Biochemist: The target is a bacterial DUF1080 domain-containing protein.

Target sequence: MGRAAGTPVPLAPVDRLELVNVRAAAVRYEGKAAIRLTEDSSKPQTPDMPLLAILAGPEVSDGSIELFVAGRLPEGASAGARGFVGLAFHVQEGGGRYQVLYLRPTNARAEDQLRRNHTTQYQALPGYPWHRLRAEQPSMFESYVDLEAGRWTKLRIELKGNTARLYVNGHPQPALIVNDLKTPDRSGRLALWIGPETVGYFAGLRVEAGK

Starting binder: MTREEFERRARELKRRYGVKGKVSPDVKFTYLMFAGGDEDDLPGASPEEELRIIIELFEERLERRARARRR

Modelled complex:
């Protein structure tokens, strides 16, 4: 296992990103040059709509992806909002199909133990949302890790064949192992991803493609 | 709230706020996900109360989006 010191992939300028139902802005956040994503309320609403900023490249099959993410709640968000923020991979044209490893930051330090258990998560959309995965294979696609909402969390995602591993904040052991990636896609673009009720920040993307 | 009442109310809200697209086979989870919710929002709820919570979350979400759009 080599360290995940891939090649920097610029996130700015924002006009190089393919935006799907989101707005993007280049900002400074908590000491880093970052991209801020928010939901674009001017877009038509659809159930299960993707919220993505798709990178022009590189396309990735196997490899290592490293970035910093931070998720916080917009003004007026519900008390139960999660601050969903993550990295989508094997993204197909237009964001019509993708897999994502993401965080629910407000779960990490919640007093409700069930919420804490759902701090990291995997889904493959549209076919395998969290509730299907939880019903069919309970406890296999989500886990606990400590982090703070609104602060930077470092993610490292290792993709190899049908397996993904998520590492958080430089820990040598993975926070989540997905041994059964749910779509047949074996390559695609990367995207910055948010869920509903989220202001997401992204910085420091590095990619080591191919192994 | 019965399943039928939920579905009728969901259709009314979709029409009012211009929501497009097909409803998935698992209708309640589709609306819960759209609202940004999780089963964690429903602990101890009876089936009837569960649907009422979900439709309220869905409506609140639609109202927040509509307010943001008016800017």
């Amino acid at each position: 296992m080599g360290r995940a010191a891939g090649t920097p992939v610029p996130l700015a300028p924002v006009d190089r990103l393919e935006l799907v139902n989101v707005r993007a802005a280049a900002v400074r956040y908590e000491g880093k040059a970052a991209i801020r994503l928010t939901e674009d309320s001017s877009k038509p609403q659809t159930p299960d709509m993707p919220l993505l900023a798709i990178l022009a490249g590189p396309e990735v099959s196997d490899g290592s992806i490293e970035l910093f993410v931070a998720g916080r709640l917009p003004e007026g968000a519900s008390a139960g909002a999660r601050g969903f923020v993550g990295l989508a991979f094997h993204v197909q044209e237009g964001g019509g199909r993708y897999q994502v490893l993401y965080l629910r930051p407000t779960n990490a330090r919640a007093e409700d133990q069930l919420r804490r258990n759902h701090t990291t998560q995997y889904q493959a959309l549209p076919g395998y949302p969290w509730h299907r995965l939880r019903a069919e294979q309970p406890s296999m696609f989500e886990s606990y890790v400590d982090l703070e909402a609104g602060r930077w969390t470092k993610l490292r995602i290792e993709l190899k064949g049908n397996t993904a591993r998520l590492y958080v904040n430089g820990h040598p052991q993975p926070a989540l192992i997905v041994n059964d990636l749910k779509t047949p896609d074996r390559s695609g673009r990367l995207a910055l991803w948010i869920g509903p009720e989220t202001v997401g920040y992204f910085a420091g993307l590095r990619v080591e493609a191919g192994k | 709230m019965t399943r039928e009442e939920f579905e009728r109310r969901a259709r009314e809200l979709k029409r009012r706020y211009g929501v497009k697209g097909k409803v998935s086979p698992d209708v309640k989870f589709t609306y819960l996900m759209f609202a940004g919710g999780d089963e964690d929002d429903l602990p101890g709820a009876s089936p009837e109360e569960e649907l009422r919570i979900i439709i309220e979350l869905f409506e609140e979400r639609l109202e927040r989006r509509a307010r943001a759009r008016r800017r």

Structural biologist: All structures and binding effects here are computed, not measured.

Biochemist: What happens with the binder mutations Val19 to Pro, Asp40 to Asn and Arg64 to Lys?

Structural biologist: Predicted affinity falls sharply. In the binder's loops, Val19 rests against target Gln45 and Pro47 and Asp40 forms a salt bridge with target Arg82, while Arg64 in helix 3 pairs with target Glu197. The candidate cannot be placed reliably, and no single mutation can be blamed.

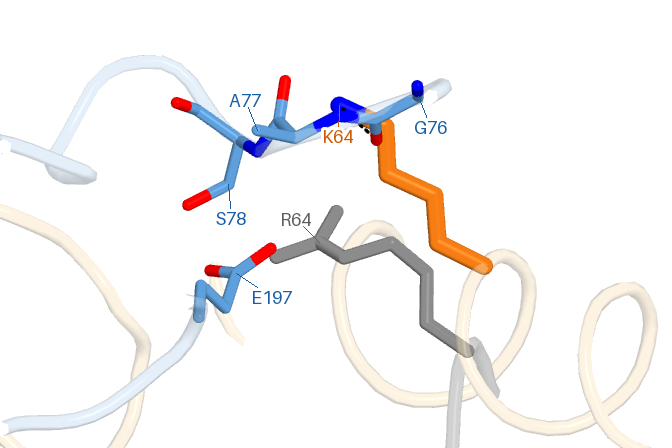
Arg64 to Lys, with the old side chain gray, the new one orange, and target residues including Ala77 and Glu197 blue. Only one of the repeated predictions is pictured each time, with dashes for its possible hydrogen bonds; the text goes by what most predictions agree on, which may be fewer bonds.

Biochemist: And Met33 to Phe, in helix 2?

Structural biologist: It is computed to be unfavorable. Methionine touches target Pro129, Trp130 and His131, whereas phenylalanine keeps only Trp130. The rigid ring may fit this setting less easily than a flexible chain.

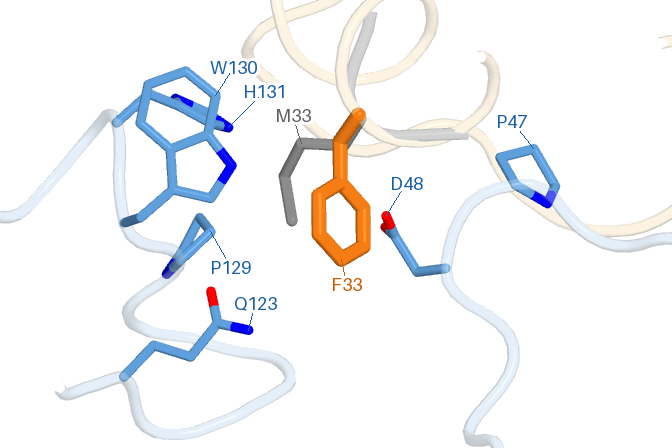
Met33 to Phe beside target Pro129, Trp130 and His131.

Biochemist: What about Phe29 to Tyr, on the same helix?

Structural biologist: Predicted affinity decreases. Phenylalanine lies against target Trp130 and His131, but tyrosine retains only His131, and binder Val19, Arg61 and Arg65 also lose contacts. Perhaps the hydroxyl shifts how the binder sits.

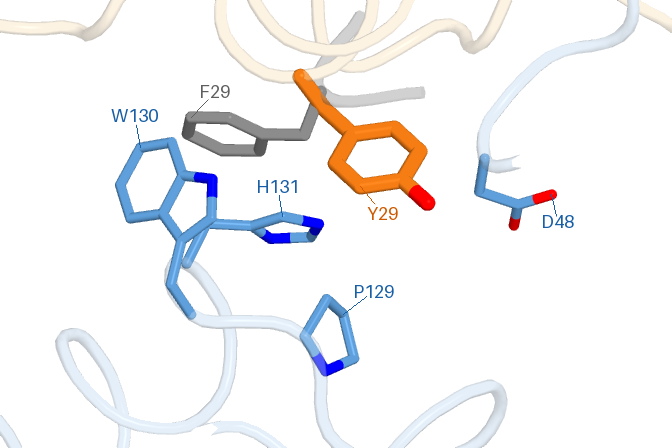
Phe29 to Tyr near target Trp130 and His131.

Biochemist: How do Arg61 to Glu, Arg64 to Leu, Ala68 to Asn and Arg69 to Pro fare?

Structural biologist: They come out far behind in the prediction, with no dependable arrangement. Binder Arg61 pairs with target Glu39 and Glu197, and Arg64 with Glu197. Reversing one charge and removing the other probably turns attraction into repulsion, and proline may disturb the end of helix 3.

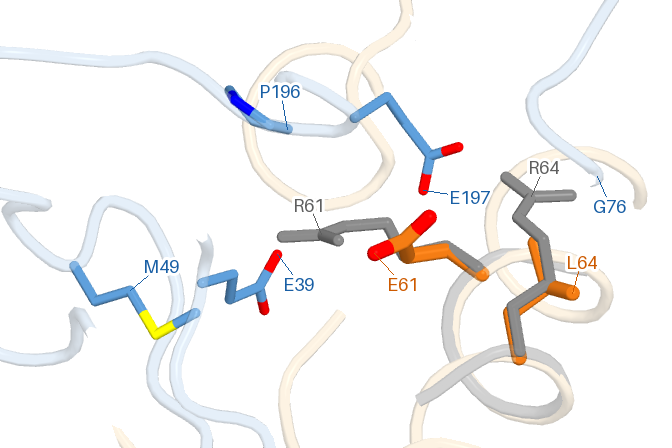
Arg61 to Glu and Arg64 to Leu, overlaid on the earlier pose, near target Glu39 and Glu197.

Biochemist: What does Phe29 to Lys do alone?

Structural biologist: Predicted affinity drops steeply, and the binder's position becomes uncertain. Lysine presumably cannot replace the flat aromatic face that meets target Trp130 and His131.

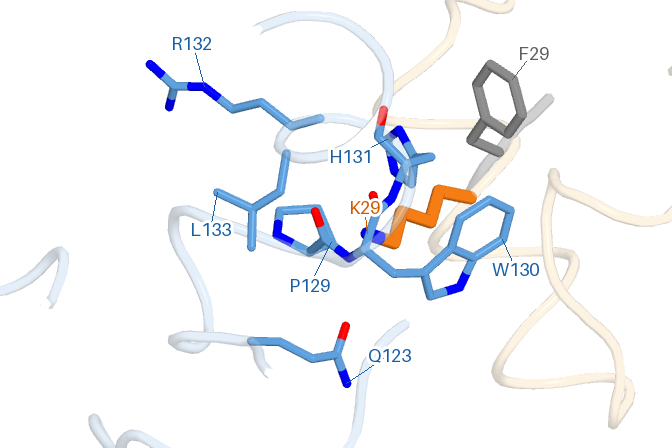
Phe29 to Lys, overlaid on the earlier pose, beside target Trp130 and His131.

Biochemist: And Asp26 to Val, Asp38 to Ser, Arg61 to Glu and Arg65 to Met?

Structural biologist: This candidate is much less likely to bind, by the model, which finds no convincing complex. Binder Asp38 pairs with target Arg104 and Arg134, and both mutated arginines with target Glu39, so charge matching probably suffers at both patches. The start remains the best design so far.

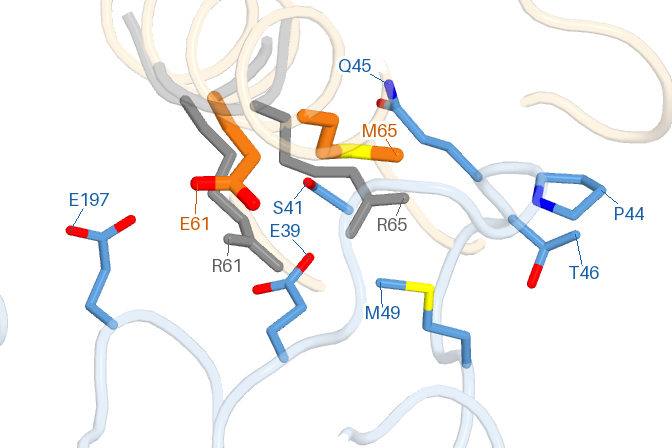
Arg65 to Met and Arg61 to Glu, overlaid on the earlier pose, near target Glu39, Gln45 and Glu197.

Biochemist: What about Lys20 to Asn, Val27 to Asp and Phe29 to Tyr?

Structural biologist: Predicted affinity rises, and all three are carried forward. Asn20 keeps the backbone hydrogen bond to target Gln45, loop position 27 still has no steady partner, and Tyr29 now holds both target Trp130 and His131. Binder Met33 moves from target His131 toward Phe84, Trp193 and Pro196. Tyr29 was unfavorable alone, and the contacts don't clearly explain the gain.

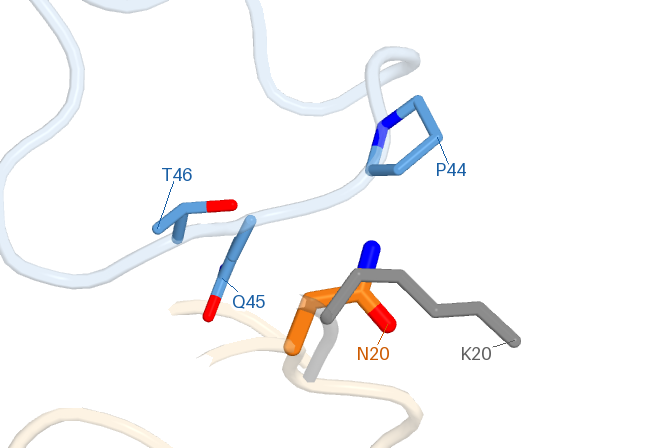
Lys20 to Asn alongside target Pro44, Gln45 and Thr46.

Biochemist: From there, what of Gly21 to Pro, Met33 to Leu and Arg61 to Tyr?

Structural biologist: The set is computed to be strongly unfavorable, leaving the new contacts unknown. Tyrosine lacks the charge Arg61 offers target Glu39 and Glu197. Branched leucine may also fit poorly by target Trp193, and proline could strain the binder's loop.

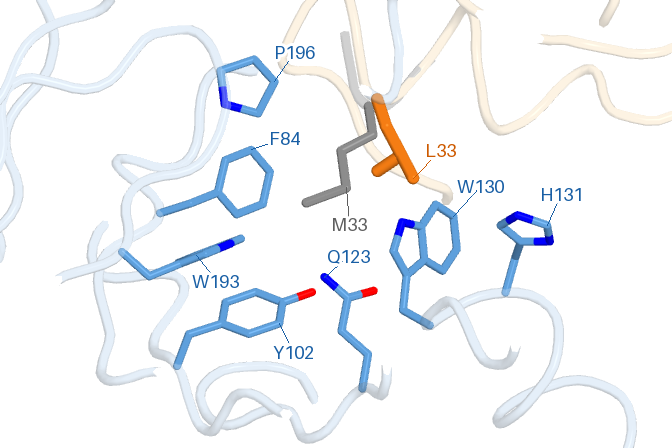
Met33 to Leu, overlaid on the earlier pose, among target Phe84, Trp130 and Trp193.

Biochemist: Suppose Met33 to Leu and Arg61 to Tyr come with Asp40 to Ala instead?

Structural biologist: Predicted affinity again falls greatly, without a trustworthy placement. Alanine cannot make Asp40's hydrogen bond to target His118. The mutations shared with the previous candidate are suspects too, though neither is tested alone.

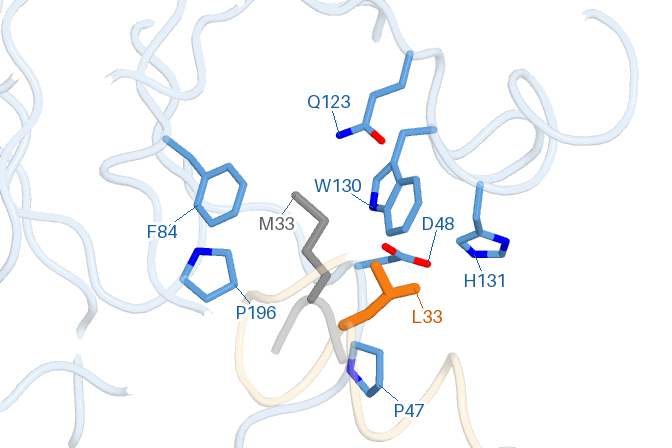
Met33 to Leu near target Phe84, Trp130 and His131.

Biochemist: And Val19 to Arg, Met33 to Asn, Pro43 to Glu and Ala45 to Val?

Structural biologist: They finish far behind in the prediction, with the docking unresolved. Val19 meets target Pro47 and Met33 sits among target aromatic rings, surfaces that probably suit polar replacements poorly. Binder loop positions 43 and 45 have no steady target contacts to lose.

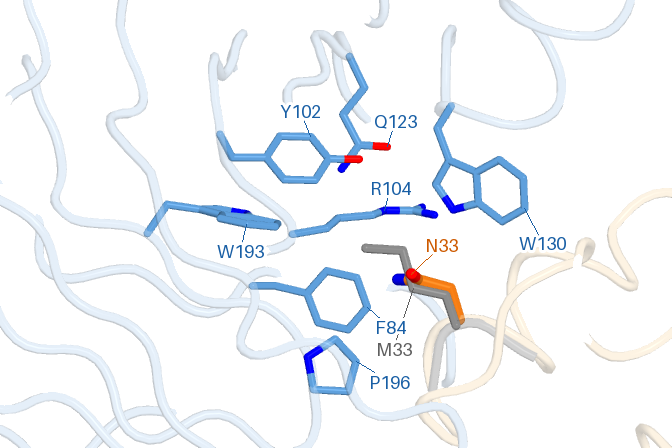
Met33 to Asn among target Phe84, Trp130 and Trp193.

Biochemist: What does Phe34 to Tyr do, in helix 2?

Structural biologist: Predicted affinity increases, making this the best design so far. The ring stays against target Pro47, adds Thr46, and now forms a hydrogen bond with Gln45, which phenylalanine only touched. Tyrosine seems to suit a target loop offering both nonpolar surface and polar partners. Binder Gly36 and Arg65 also gain hydrogen bonds, to target Arg82 and Gln45 respectively.

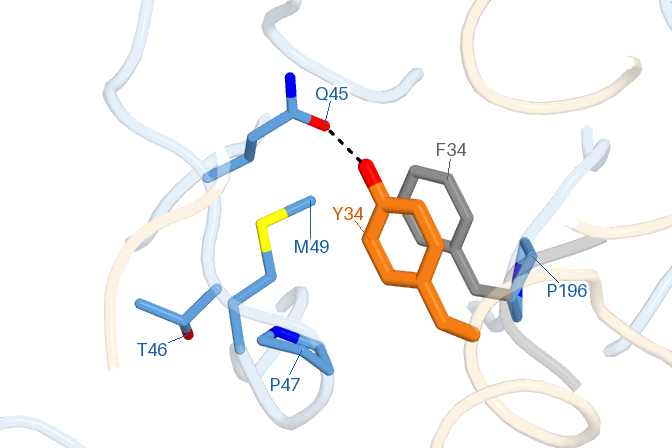
Phe34 to Tyr beside target Gln45, Thr46 and Pro47.

Biochemist: How about Tyr29 to Lys, Met33 to Pro and Tyr34 to Phe?

Structural biologist: Binding is far less likely, by the model, and no clear pose emerges. The mutations remove the ring against target His131 and the hydroxyl just gained, while proline probably distorts helix 2 where methionine meets target Trp130.

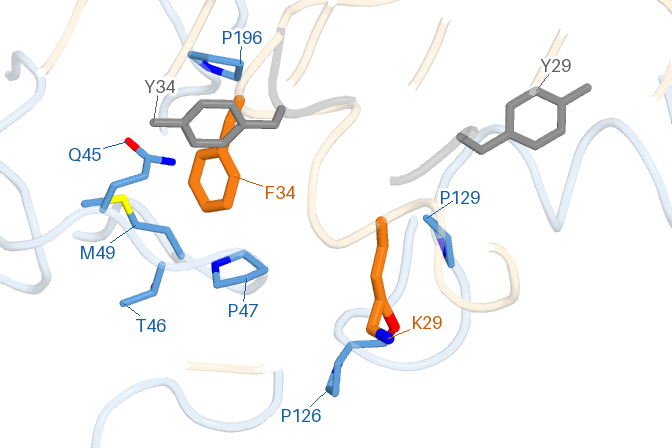
Tyr34 to Phe and Tyr29 to Lys, with target Gln45, Pro47 and Pro129.

Biochemist: And Val19 to Asn, Tyr29 to Gln, Gly37 to Trp and Arg61 to Lys?

Structural biologist: Predicted affinity decreases sharply, and the geometry is unreliable. Polar side chains replace those against target Pro47 and His131, and tryptophan may crowd a loop where glycine just grazes target Arg82 and Trp130. Keeping the positive charge at binder position 61 does not rescue the combination.

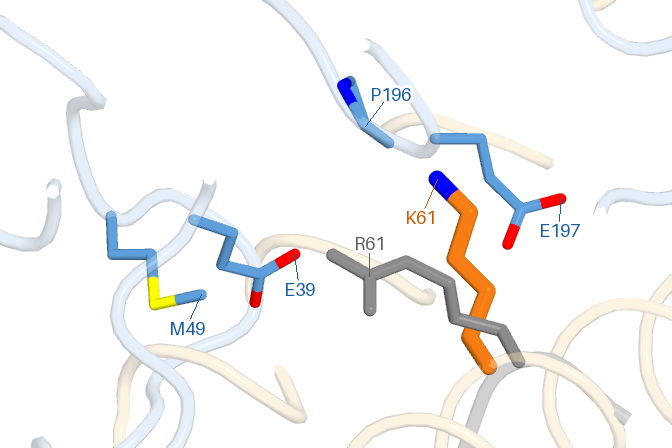
Arg61 to Lys, overlaid on the earlier pose, near target Glu39 and Glu197.

Biochemist: What about Arg8 to Ala, Val19 to Arg, Asp41 to Glu and Ile53 to Lys?

Structural biologist: They are computed to be highly unfavorable, with no settled binding mode. Arginine may not fit valine's place by target Gln45 and Pro47, and lengthening Asp41 could misalign its salt bridge to target Arg82. Binder Arg8 and Ile53 lack steady target contacts but might support the fold.

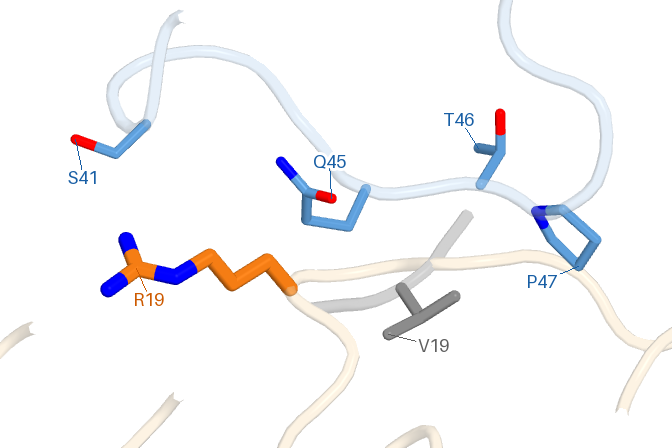
Val19 to Arg beside target Gln45 and Pro47.

Biochemist: What happens with the binder's Glu39 to Pro?

Structural biologist: Predicted affinity falls a long way. This loop residue still touches target Trp130 but loses its salt bridge to Arg134. Binder Tyr17 also loses a backbone hydrogen bond to target Gln45, and new contacts elsewhere apparently don't compensate.

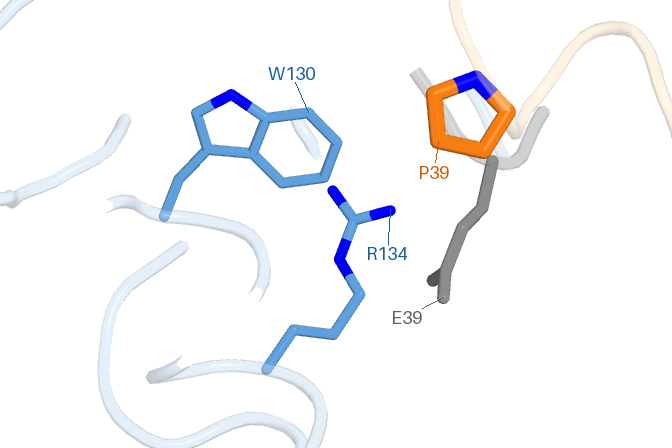
Glu39 to Pro with target Trp130 and Arg134.

Biochemist: And Asn20 to Leu, Met33 to Phe, Gly37 to Ala and Glu39 to Pro?

Structural biologist: The candidate comes out ahead in the prediction, and all four are kept. Leu20 preserves the backbone bond to target Gln45 and adds nonpolar contact with Pro44. Phe33 keeps target Trp130 and trades Pro129 and His131 for Phe84, Trp193 and Pro196, a plausible pocket for a ring. Ala37 only brushes target Arg82, and Pro39 again meets Trp130 without the salt bridge. Phe33 and Pro39 were each unfavorable alone, so their effects seem to depend on their surroundings, and no one mutation earns the credit.

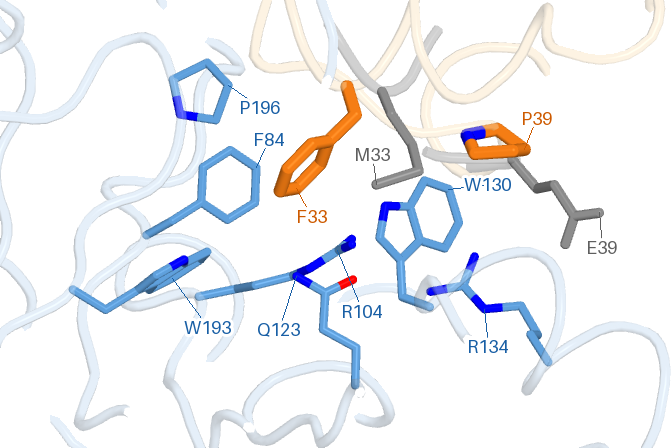
Met33 to Phe and Glu39 to Pro, with target Phe84, Trp130, Arg134 and Trp193.

Biochemist: What about Leu20 to Asn, Tyr34 to Arg and Ala68 to Arg?

Structural biologist: Predicted affinity decreases greatly, and the model cannot seat the binder with confidence. The candidate gives up leucine against target Pro44 and the ring against Gln45, Pro47 and Pro196. Those losses may matter more than replacing Ala68, which scarcely reaches target Ser41.

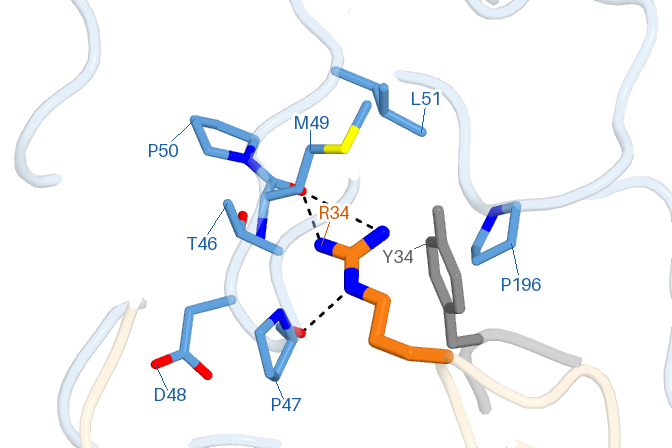
Tyr34 to Arg near target Thr46, Pro47 and Pro196.

Biochemist: Which design is best overall?

Structural biologist: The one carrying Leu20, Asp27, Tyr29, Phe33, Tyr34, Ala37 and Pro39, which is far ahead of the start in the prediction.

Final binder: MTREEFERRARELKRRYGVLGKVSPDDKYTYLFYAGADPDDLPGASPEEELRIIIELFEERLERRARARRR

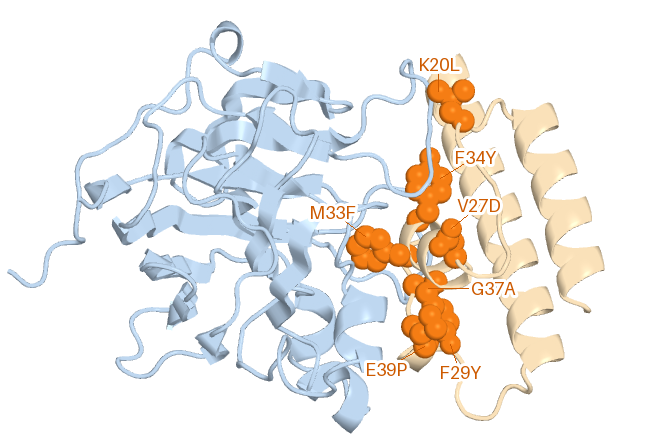
The final complex, with the target pale blue, the binder pale orange and side chains that differ from the start as orange spheres.

Biochemist: So what does this target want from a binder?

Structural biologist: The predictions favor aromatic side chains on helix 2: position 29 against target Trp130 and His131, Tyr34 against Gln45 and Pro47, and Phe33 when it can reach the pocket by Phe84 and Trp193. They also favor nonpolar binder residues at 19 and 20, along the target loop from Pro44 to Pro47.

Around these, the favored design matches charges. Binder Asp38 and Asp41 face target arginines, Asp40 bonds to target His118, and binder Arg61, Arg64 and Arg65 face target Glu39 and Glu197.

The predictions argue against removing or reversing those charges, putting polar residues at 19 or 33, losing the rings at 29 or 34, and adding proline to helices. Most of that evidence comes from combined mutations, and a substitution that is unfavorable alone can still belong to a favorable set.